# An antibody Fv against a DUF3572 family protein

The target is a DUF3572 family protein from Paracoccus: MAYSAQQAADLATQTLILLADRPQDLAQFMEAAGLQPADIRNFASRPDIALFLLDFLVEDDDRLCSFADSLGVRPGDIMTARTALSGPGSYGWEAD

The starting Fv, numbered sequentially along its heavy (H:) and light (L:) chains: VH: QVQLVQSGAEVKKPGASVKVSCKASGYGFSLELYHWVRQAPGQGLEWMGRILPLLGFAKYAPRLQDRVTMTRDTSTSTVYMELSSLRSEDTAVYYCARIPQGPNAYWGQGTTVTVSS VL: DVVMTQSPLSLPVTLGQPASISCKSSQSLEYSVGNQGLNWFQQRPGQSPRRLIYEASKRGSGVPDRFSGSGSGTDFTLKISRVEAEDVGVYYCMQSRQFPYTFGQGTRLEIK

A model of the two together, with the target as the first chain:
Amino acid sequence: MAYSAQQAADLATQTLILLADRPQDLAQFMEAAGLQPADIRNFASRPDIALFLLDFLVEDDDRLCSFADSLGVRPGDIMTARTALSGPGSYGWEAD
Amino acid sequence: QVQLVQSGAEVKKPGASVKVSCKASGYGFSLELYHWVRQAPGQGLEWMGRILPLLGFAKYAPRLQDRVTMTRDTSTSTVYMELSSLRSEDTAVYYCARIPQGPNAYWGQGTTVTVSS
Amino acid sequence: DVVMTQSPLSLPVTLGQPASISCKSSQSLEYSVGNQGLNWFQQRPGQSPRRLIYEASKRGSGVPDRFSGSGSGTDFTLKISRVEAEDVGVYYCMQSRQFPYTFGQGTRLEIK
């Protein structure tokens, strides 16, 4: 159940797609991350967005379980992926 | 108030392609999912696919995936649906829509595409 | 593909009376505890569809409270407590739980 940085970034990308379908959750994420609507165009280029996305998921048990189900993973997999991303600037939003 | 404005009606011959546009308003375009749904005369609704404009991620209904392409232009807040190798059974009204899991949903006015010889 | 089956397909109703439309899915639409990937749309004659209900039971913005949705799993119901003349049209359920998304056949509501 180890997650590479690329696998974790792919999970964060899929999370962003799900947030686009869940506007209340997207708005809560934007507020928690201190992001304004005008910041959206630069989302993909921010190195910290993936970690912020996964932090947002793990902060609420119901949200974590709902997104894990939608992503086809277990809640623990999201927590492991978050841990894999916990480090200064080690990857971009679009992992290579 | 109309928030999704589609391009005008098209008449095409079999074998041609059609590209329908859907212009959105607002700042959140790149993180909004856009769906395409069509309706043949006297028939129900058929989901064709969806696109997330930020990175151009699109997913198509399997029945159409070899003929449909969805794209976007973020500078004009516009999504596009292109259907190739047109047949008479592609005659329909084509809709773009935002239908998230939240209270606000929007549909374009529809674009009539007629395929006839 | 998830098959969505609506009943009845034609629903004549007297003004001011209640109406009820059933939608059944071939697979469960539950995507988290208490959440269902089920939507209801109304299409008035000559108009674009309009969403009435999302997540099986939540009314969309600007939707009158005479419209309500209920159900879970595979069985869902749209109710109109008192039918008005403007409610004439075709009603569709749609599942968004599993790719590809699919609609029911539609229920045509008419005033008797």

All structures here are computed models of target and binder, and all outcomes are predictions drawn from them, not measurements.

## The loops around target A20 to P23

Trial 1, H:P100Y + H:Q101M, ranks far lower than the start, which remains the working design. In CDR-H3, H:P100 rests against target D21 and P23, while H:Q101 makes a backbone-to-backbone hydrogen bond with D21. The variant cannot be placed reliably on the target. Losing the rigid proline may disturb the loop shape behind that bond, but the two changes cannot be judged separately.

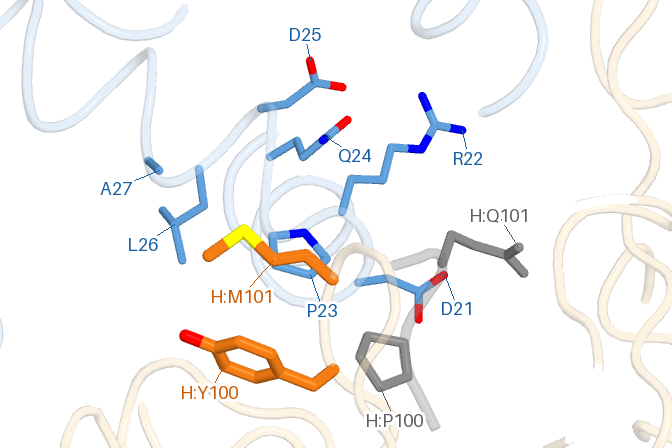
H:P100Y + H:Q101M laid onto the earlier pose near target D21 to A27, with old side chains gray, new ones orange and target residues blue. Throughout, dashed lines are the polar contacts of just the one model drawn; some don't hold up in repeat predictions, and the text doesn't count them.

In trial 2, H:S30W + H:G102V is predicted to be strongly deleterious. H:S30 has no consistent target contact, and H:G102 only grazes target P23. Both changes add bulk, which might crowd the interface, although the model gives no dependable complex in which to check.

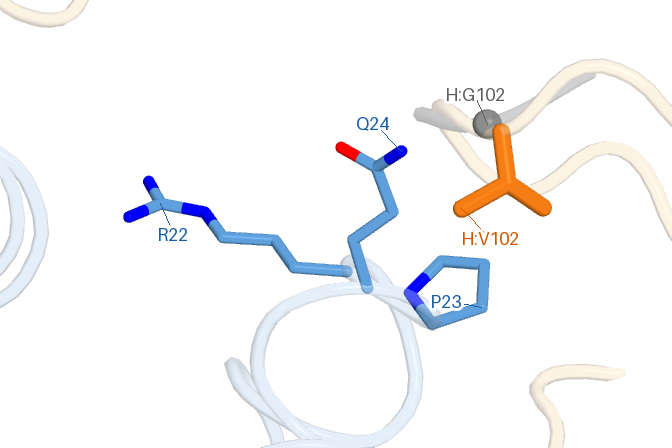
H:G102V overlaid on the earlier pose beside target R22, P23 and Q24.

H:L33Q + L:R97H, trial 3, comes out far behind in the prediction. H:L33 lies against target A20 and D21, and L:R97 forms a salt bridge with target D69. Glutamine makes the first site polar, while histidine is shorter than arginine and mostly uncharged. Either could matter, and the variant's binding geometry is uncertain.

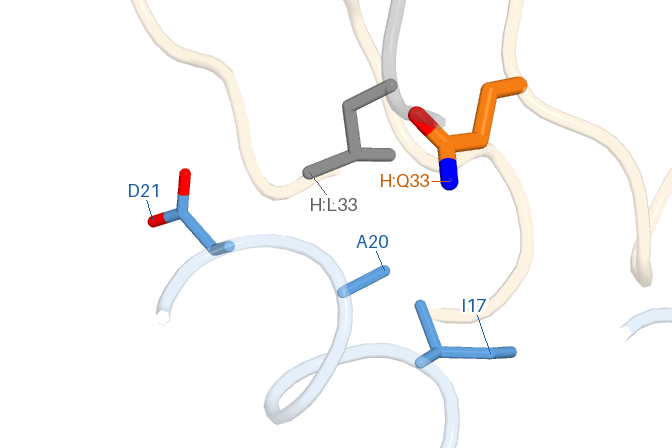
H:L33Q with target I17, A20 and D21.

With H:G102D + L:Y31D in trial 4, predicted affinity decreases sharply. The glycine sits at the edge of target P23, and the tyrosine brushes target R22, S66, D69 and S70. No trustworthy arrangement emerges with the two aspartates, so contacts cannot show which is responsible.

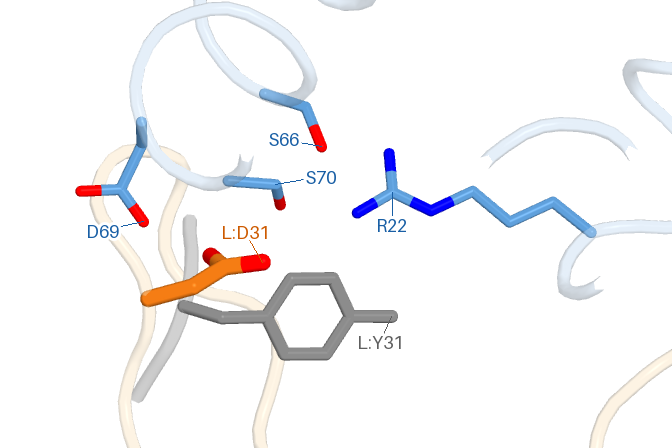
L:Y31D superimposed on the earlier pose near target R22, S66, D69 and S70.

## The heavy chain beside target L16 to A20

Trial 5 combines H:L33Y + H:L52V and ranks far lower. The original leucines meet neighboring parts of a target helix, H:L33 at A20 and D21 and H:L52 at I17. Tyrosine may be too large for the first site, or valine too short for the second. The model settles on no convincing complex, leaving both possibilities open.

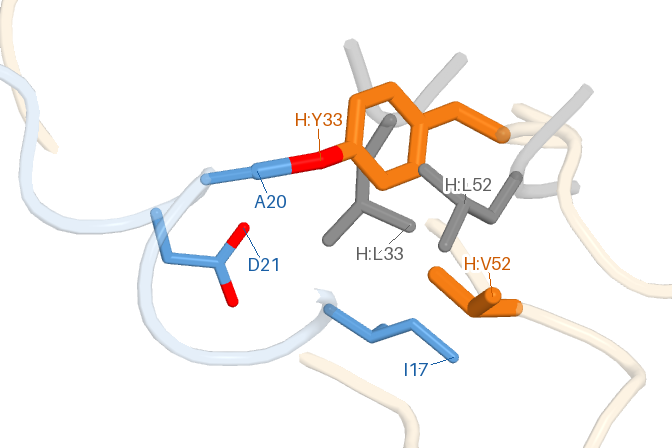
H:L33Y + H:L52V beside target I17, A20 and D21.

In trial 6, the H:L52F variant is predicted to bind much more tightly and becomes the working design. Where leucine reaches only target I17, phenylalanine covers L16, I17 and A20. These residues form a nonpolar patch across a turn of helix, and the broad ring probably buries it more completely.

Nearby contacts shift too. H:L31 trades target L16 and L26 for P37, and H:L54 comes to rest against target R41, so the benefit may extend beyond the ring itself.

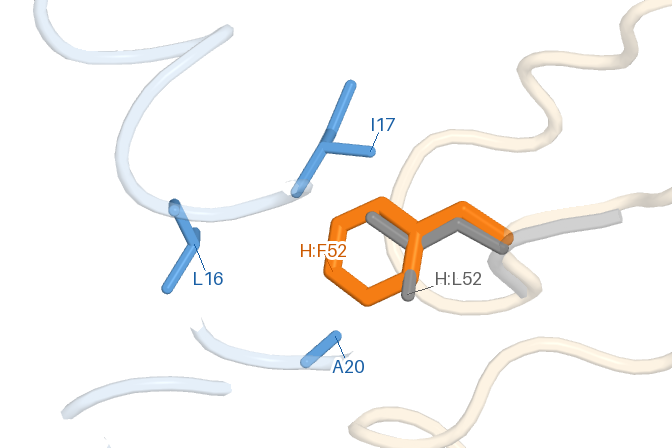
H:L52F with target L16, I17 and A20.

## The light chain beside target D69

Trial 7 makes L:Y31D alone, which is predicted to be beneficial and is carried forward. The tyrosine's glancing contacts give way to an aspartate close to target D69, ordinarily an unfavorable pairing of like charges. However, L:S32 gains a hydrogen bond to the backbone of target C65 and a contact with D69, and L:V33 now meets C65. The smaller residue may let CDR-L1 settle closer, outweighing the repulsion. This points to H:G102D as the likelier problem in trial 4, though the background design differs.

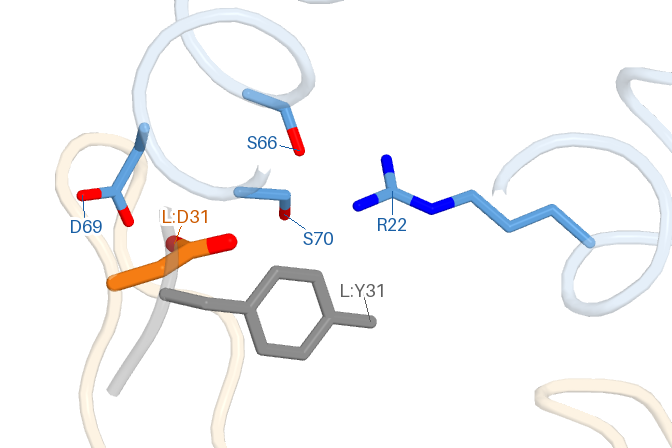
L:Y31D among target R22, S66, D69 and S70.

Predicted affinity decreases with L:R97I in trial 8, so arginine stays. Its salt bridge to target D69 disappears, and isoleucine finds no lasting contact in return. A plausible reading is that a polar interaction is lost without compensation.

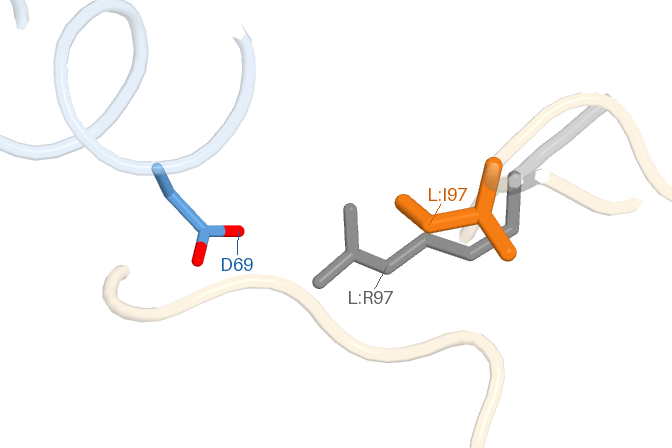
L:R97I and target D69.

## CDR-H1, CDR-H2 and CDR-L1

Trial 9, H:L31Y, ranks far below the working design. Leucine contacts target I40 in this comparison, whereas tyrosine lies against L26 and P37. The longer, hydroxyl-tipped ring probably fits this hydrophobic site poorly. An aromatic replacement that suits one leucine need not suit another.

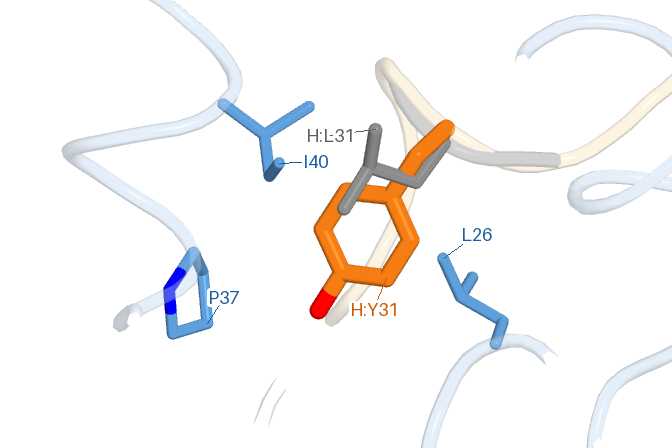
H:L31Y with target L26, P37 and I40.

H:S30D + L:G37Y comes out ahead in the prediction in trial 10, and both changes join the working design. Neither original residue has a stable target contact. Now H:D30 lies against target R41 and forms a salt bridge with it, while L:Y37 hydrogen-bonds to target R22. Each gives an arginine a suitable partner, so neither can take sole credit.

Elsewhere, H:L31 gains target M30 and H:L54 gains target A44. L:D31 takes over from L:S32 in packing against target D69, and the close approach of like charges is gone.

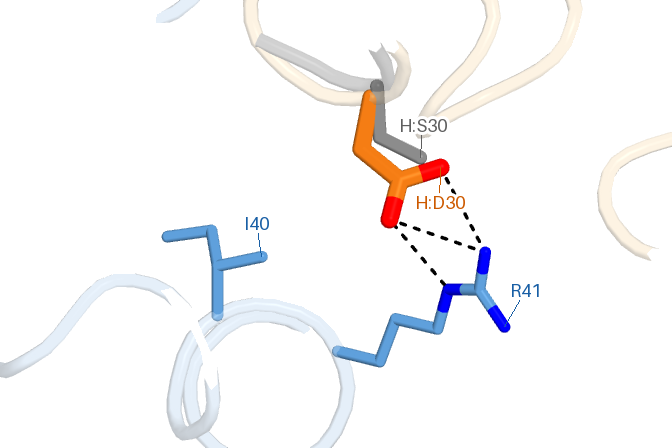
H:S30D beside target I40 and R41.

Trial 11, H:L55Y, is predicted to be neutral and is not kept. Leucine only skims target T13, while tyrosine sits against both T13 and L16. Added contact does not by itself mean higher predicted affinity.

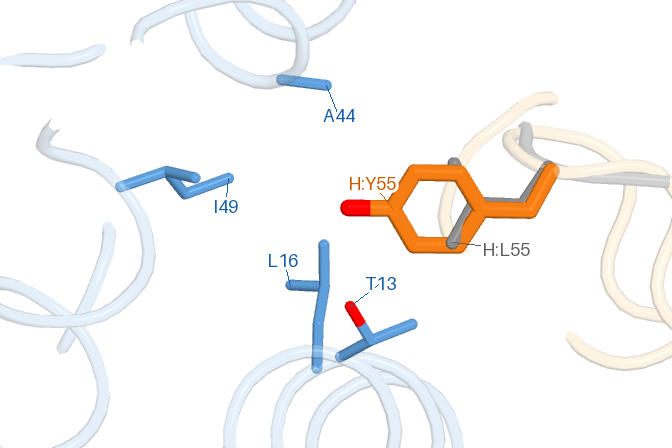
H:L55Y with target T13, L16, A44 and I49.

## CDR-H3 and the light-chain loops

In trial 12, H:G102V alone is predicted to be strongly deleterious. Valine presses on target P23, which glycine hardly reaches, but H:P100 loses target D21 and H:L31 loses target M30. The side chain may push the partners out of alignment, or the loop may need glycine's backbone freedom. Either explanation fits trials 2 and 4, where this glycine is also replaced.

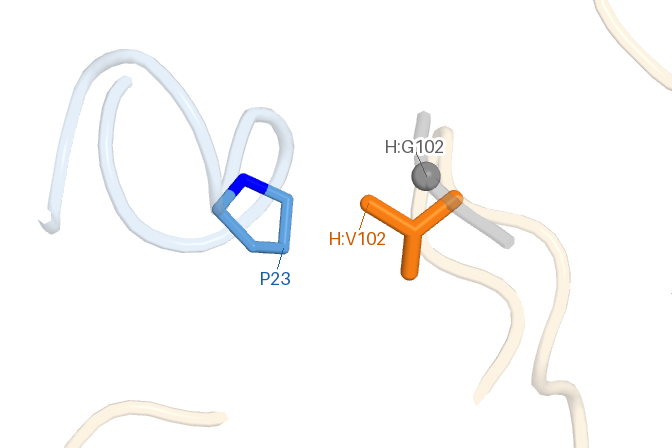
H:G102V next to target P23.

L:R97N, trial 13, ranks about level with the working design, which is retained. Like isoleucine, asparagine gives up the salt bridge to target D69 and makes no regular contact of its own. This time, though, L:S32 gains a hydrogen bond to D69 and L:Y37 gains one to target S66, even as L:D31 brings its charge near D69. These bonds may compensate, and the salt bridge appears to be dispensable.

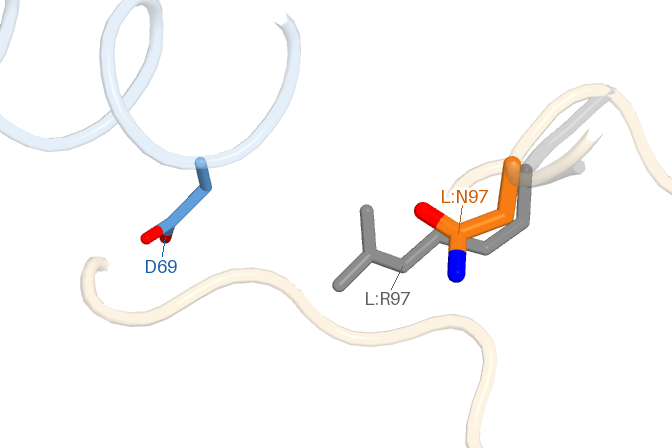
L:R97N and target D69.

The trial 14 variant, H:P100R + L:S32Y, is predicted to bind much more weakly. Arginine keeps proline's contacts with target D21 and P23. Tyrosine lies against target C65 and D69 but lacks the hydrogen bonds that L:S32 makes with them, and the charge of L:D31 again approaches D69. Lost hydrogen bonds, a less rigid CDR-H3, or both could account for the drop.

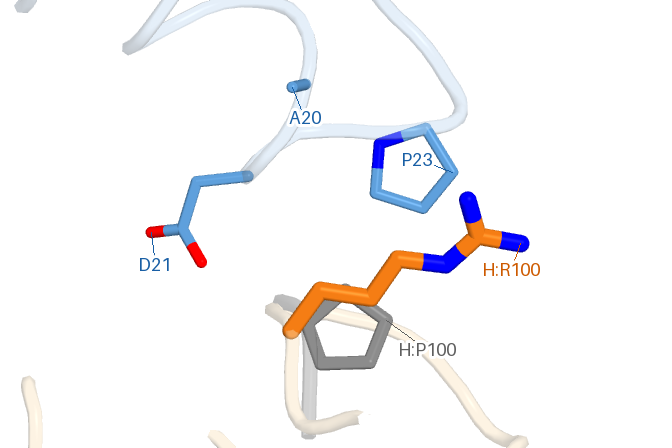
H:P100R with target A20, D21 and P23.

## The first and second CDRs of each chain

Trial 15, H:Y27L, leaves predicted affinity essentially unchanged and is not adopted. Tyrosine rests on target P37, while leucine has no persistent partner. That contact seems to contribute little.

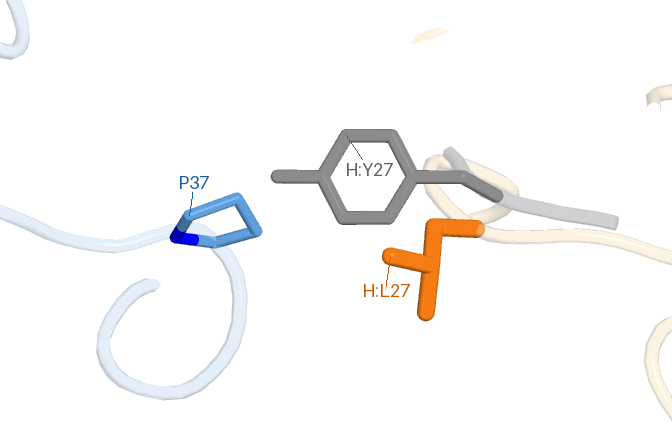
H:Y27L near target P37.

H:F52G in trial 16 comes out far behind in the prediction. Removing the side chain takes away the ring that covers target L16, I17 and A20, and the binder no longer has a well-defined position. Together with trial 6, this suggests that the patch anchors the interface.

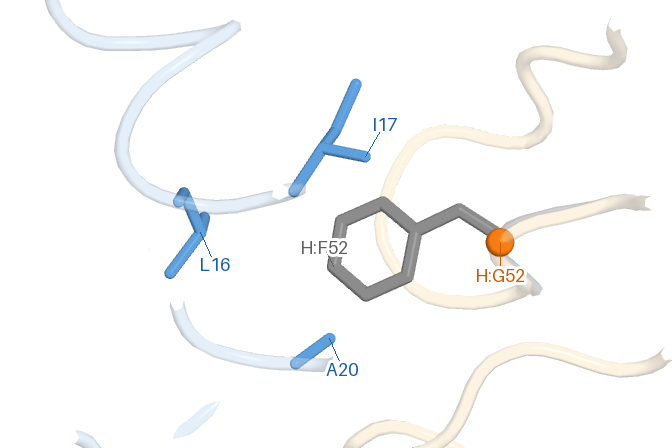
H:F52G laid onto the earlier pose beside target L16, I17 and A20.

In trial 17, L:D31L ranks lower. Aspartate hydrogen-bonds to target S66 and touches D69. Leucine keeps the D69 contact but cannot form that bond, and L:N35 loses its own hydrogen bond to S66. Since aspartate also outranks tyrosine here, a compact polar side chain seems best suited to this network.

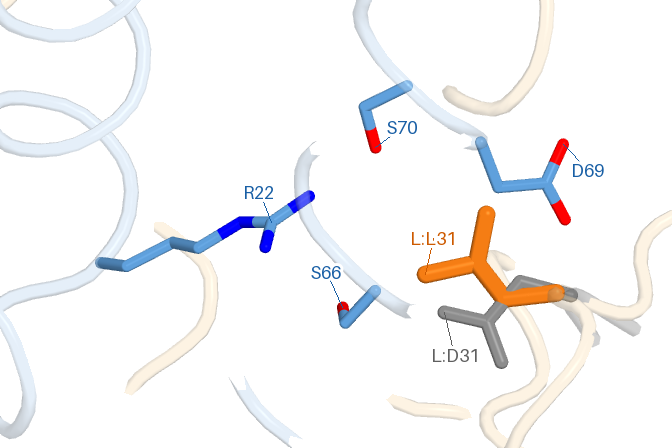
L:D31L among target R22, S66, D69 and S70.

Trial 18, L:G60S, is predicted to be neutral, and the working design stands. Neither residue at this CDR-L2 position engages the target, which is consistent with the lack of effect.

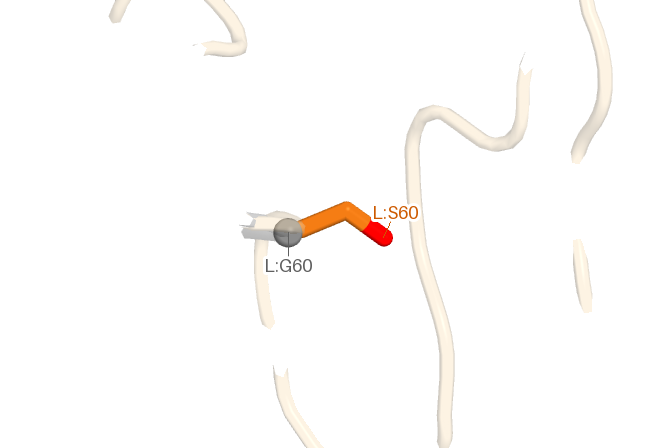
L:G60S, with no target residue close enough to draw.

## What this target wants from a binder

The best design overall is the one from trial 10, carrying H:S30D + H:L52F + L:Y31D + L:G37Y. It is predicted to bind much more tightly than the start.

Its sequence: VH: QVQLVQSGAEVKKPGASVKVSCKASGYGFDLELYHWVRQAPGQGLEWMGRIFPLLGFAKYAPRLQDRVTMTRDTSTSTVYMELSSLRSEDTAVYYCARIPQGPNAYWGQGTTVTVSS VL: DVVMTQSPLSLPVTLGQPASISCKSSQSLEDSVGNQYLNWFQQRPGQSPRRLIYEASKRGSGVPDRFSGSGSGTDFTLKISRVEAEDVGVYYCMQSRQFPYTFGQGTRLEIK

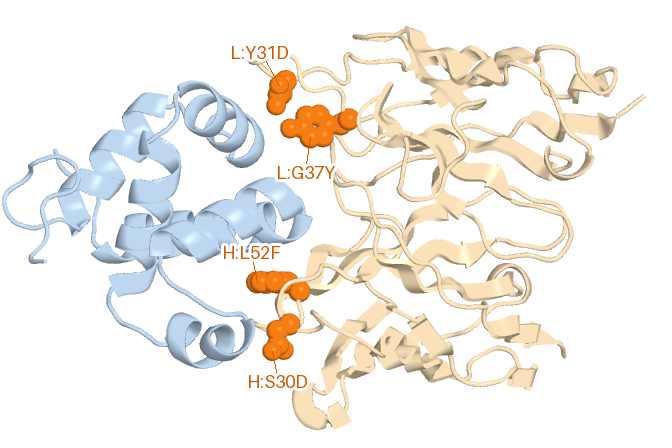
The final complex, with the target pale blue, the binder pale orange and side chains that differ from the start as orange spheres.

The predictions favor hydrophobic heavy-chain residues fitted to the target's helices. The clearest preference is for a large nonpolar ring, H:F52, over target L16, I17 and A20. Leucine is strongly preferred to tyrosine at H:L31, which meets target L26, M30 and I40. H:L33, H:L54 and H:F57 extend this surface, though no trial isolates their contributions.

At target D21 and P23, the predictions favor leaving CDR-H3 intact, with H:P100 for packing, the backbone of H:Q101 for a hydrogen bond, and above all the minimal H:G102.

The polar parts of the site call for polar partners. Small side chains at L:D31, L:S32 and L:N35 support hydrogen bonds around target C65, S66 and D69. The acidic H:D30 and the hydroxyl-bearing L:Y37, favored as a pair, engage target R41 and R22. Opposite target D69, L:R97 can give way to asparagine, but isoleucine carries a predicted cost.

The predictions argue against removing the ring of H:F52, adding bulk at H:L31 or H:G102, and placing hydrophobic residues in the light chain's polar network. Contacts gained or lost at H:L55 and H:Y27 matter little by comparison.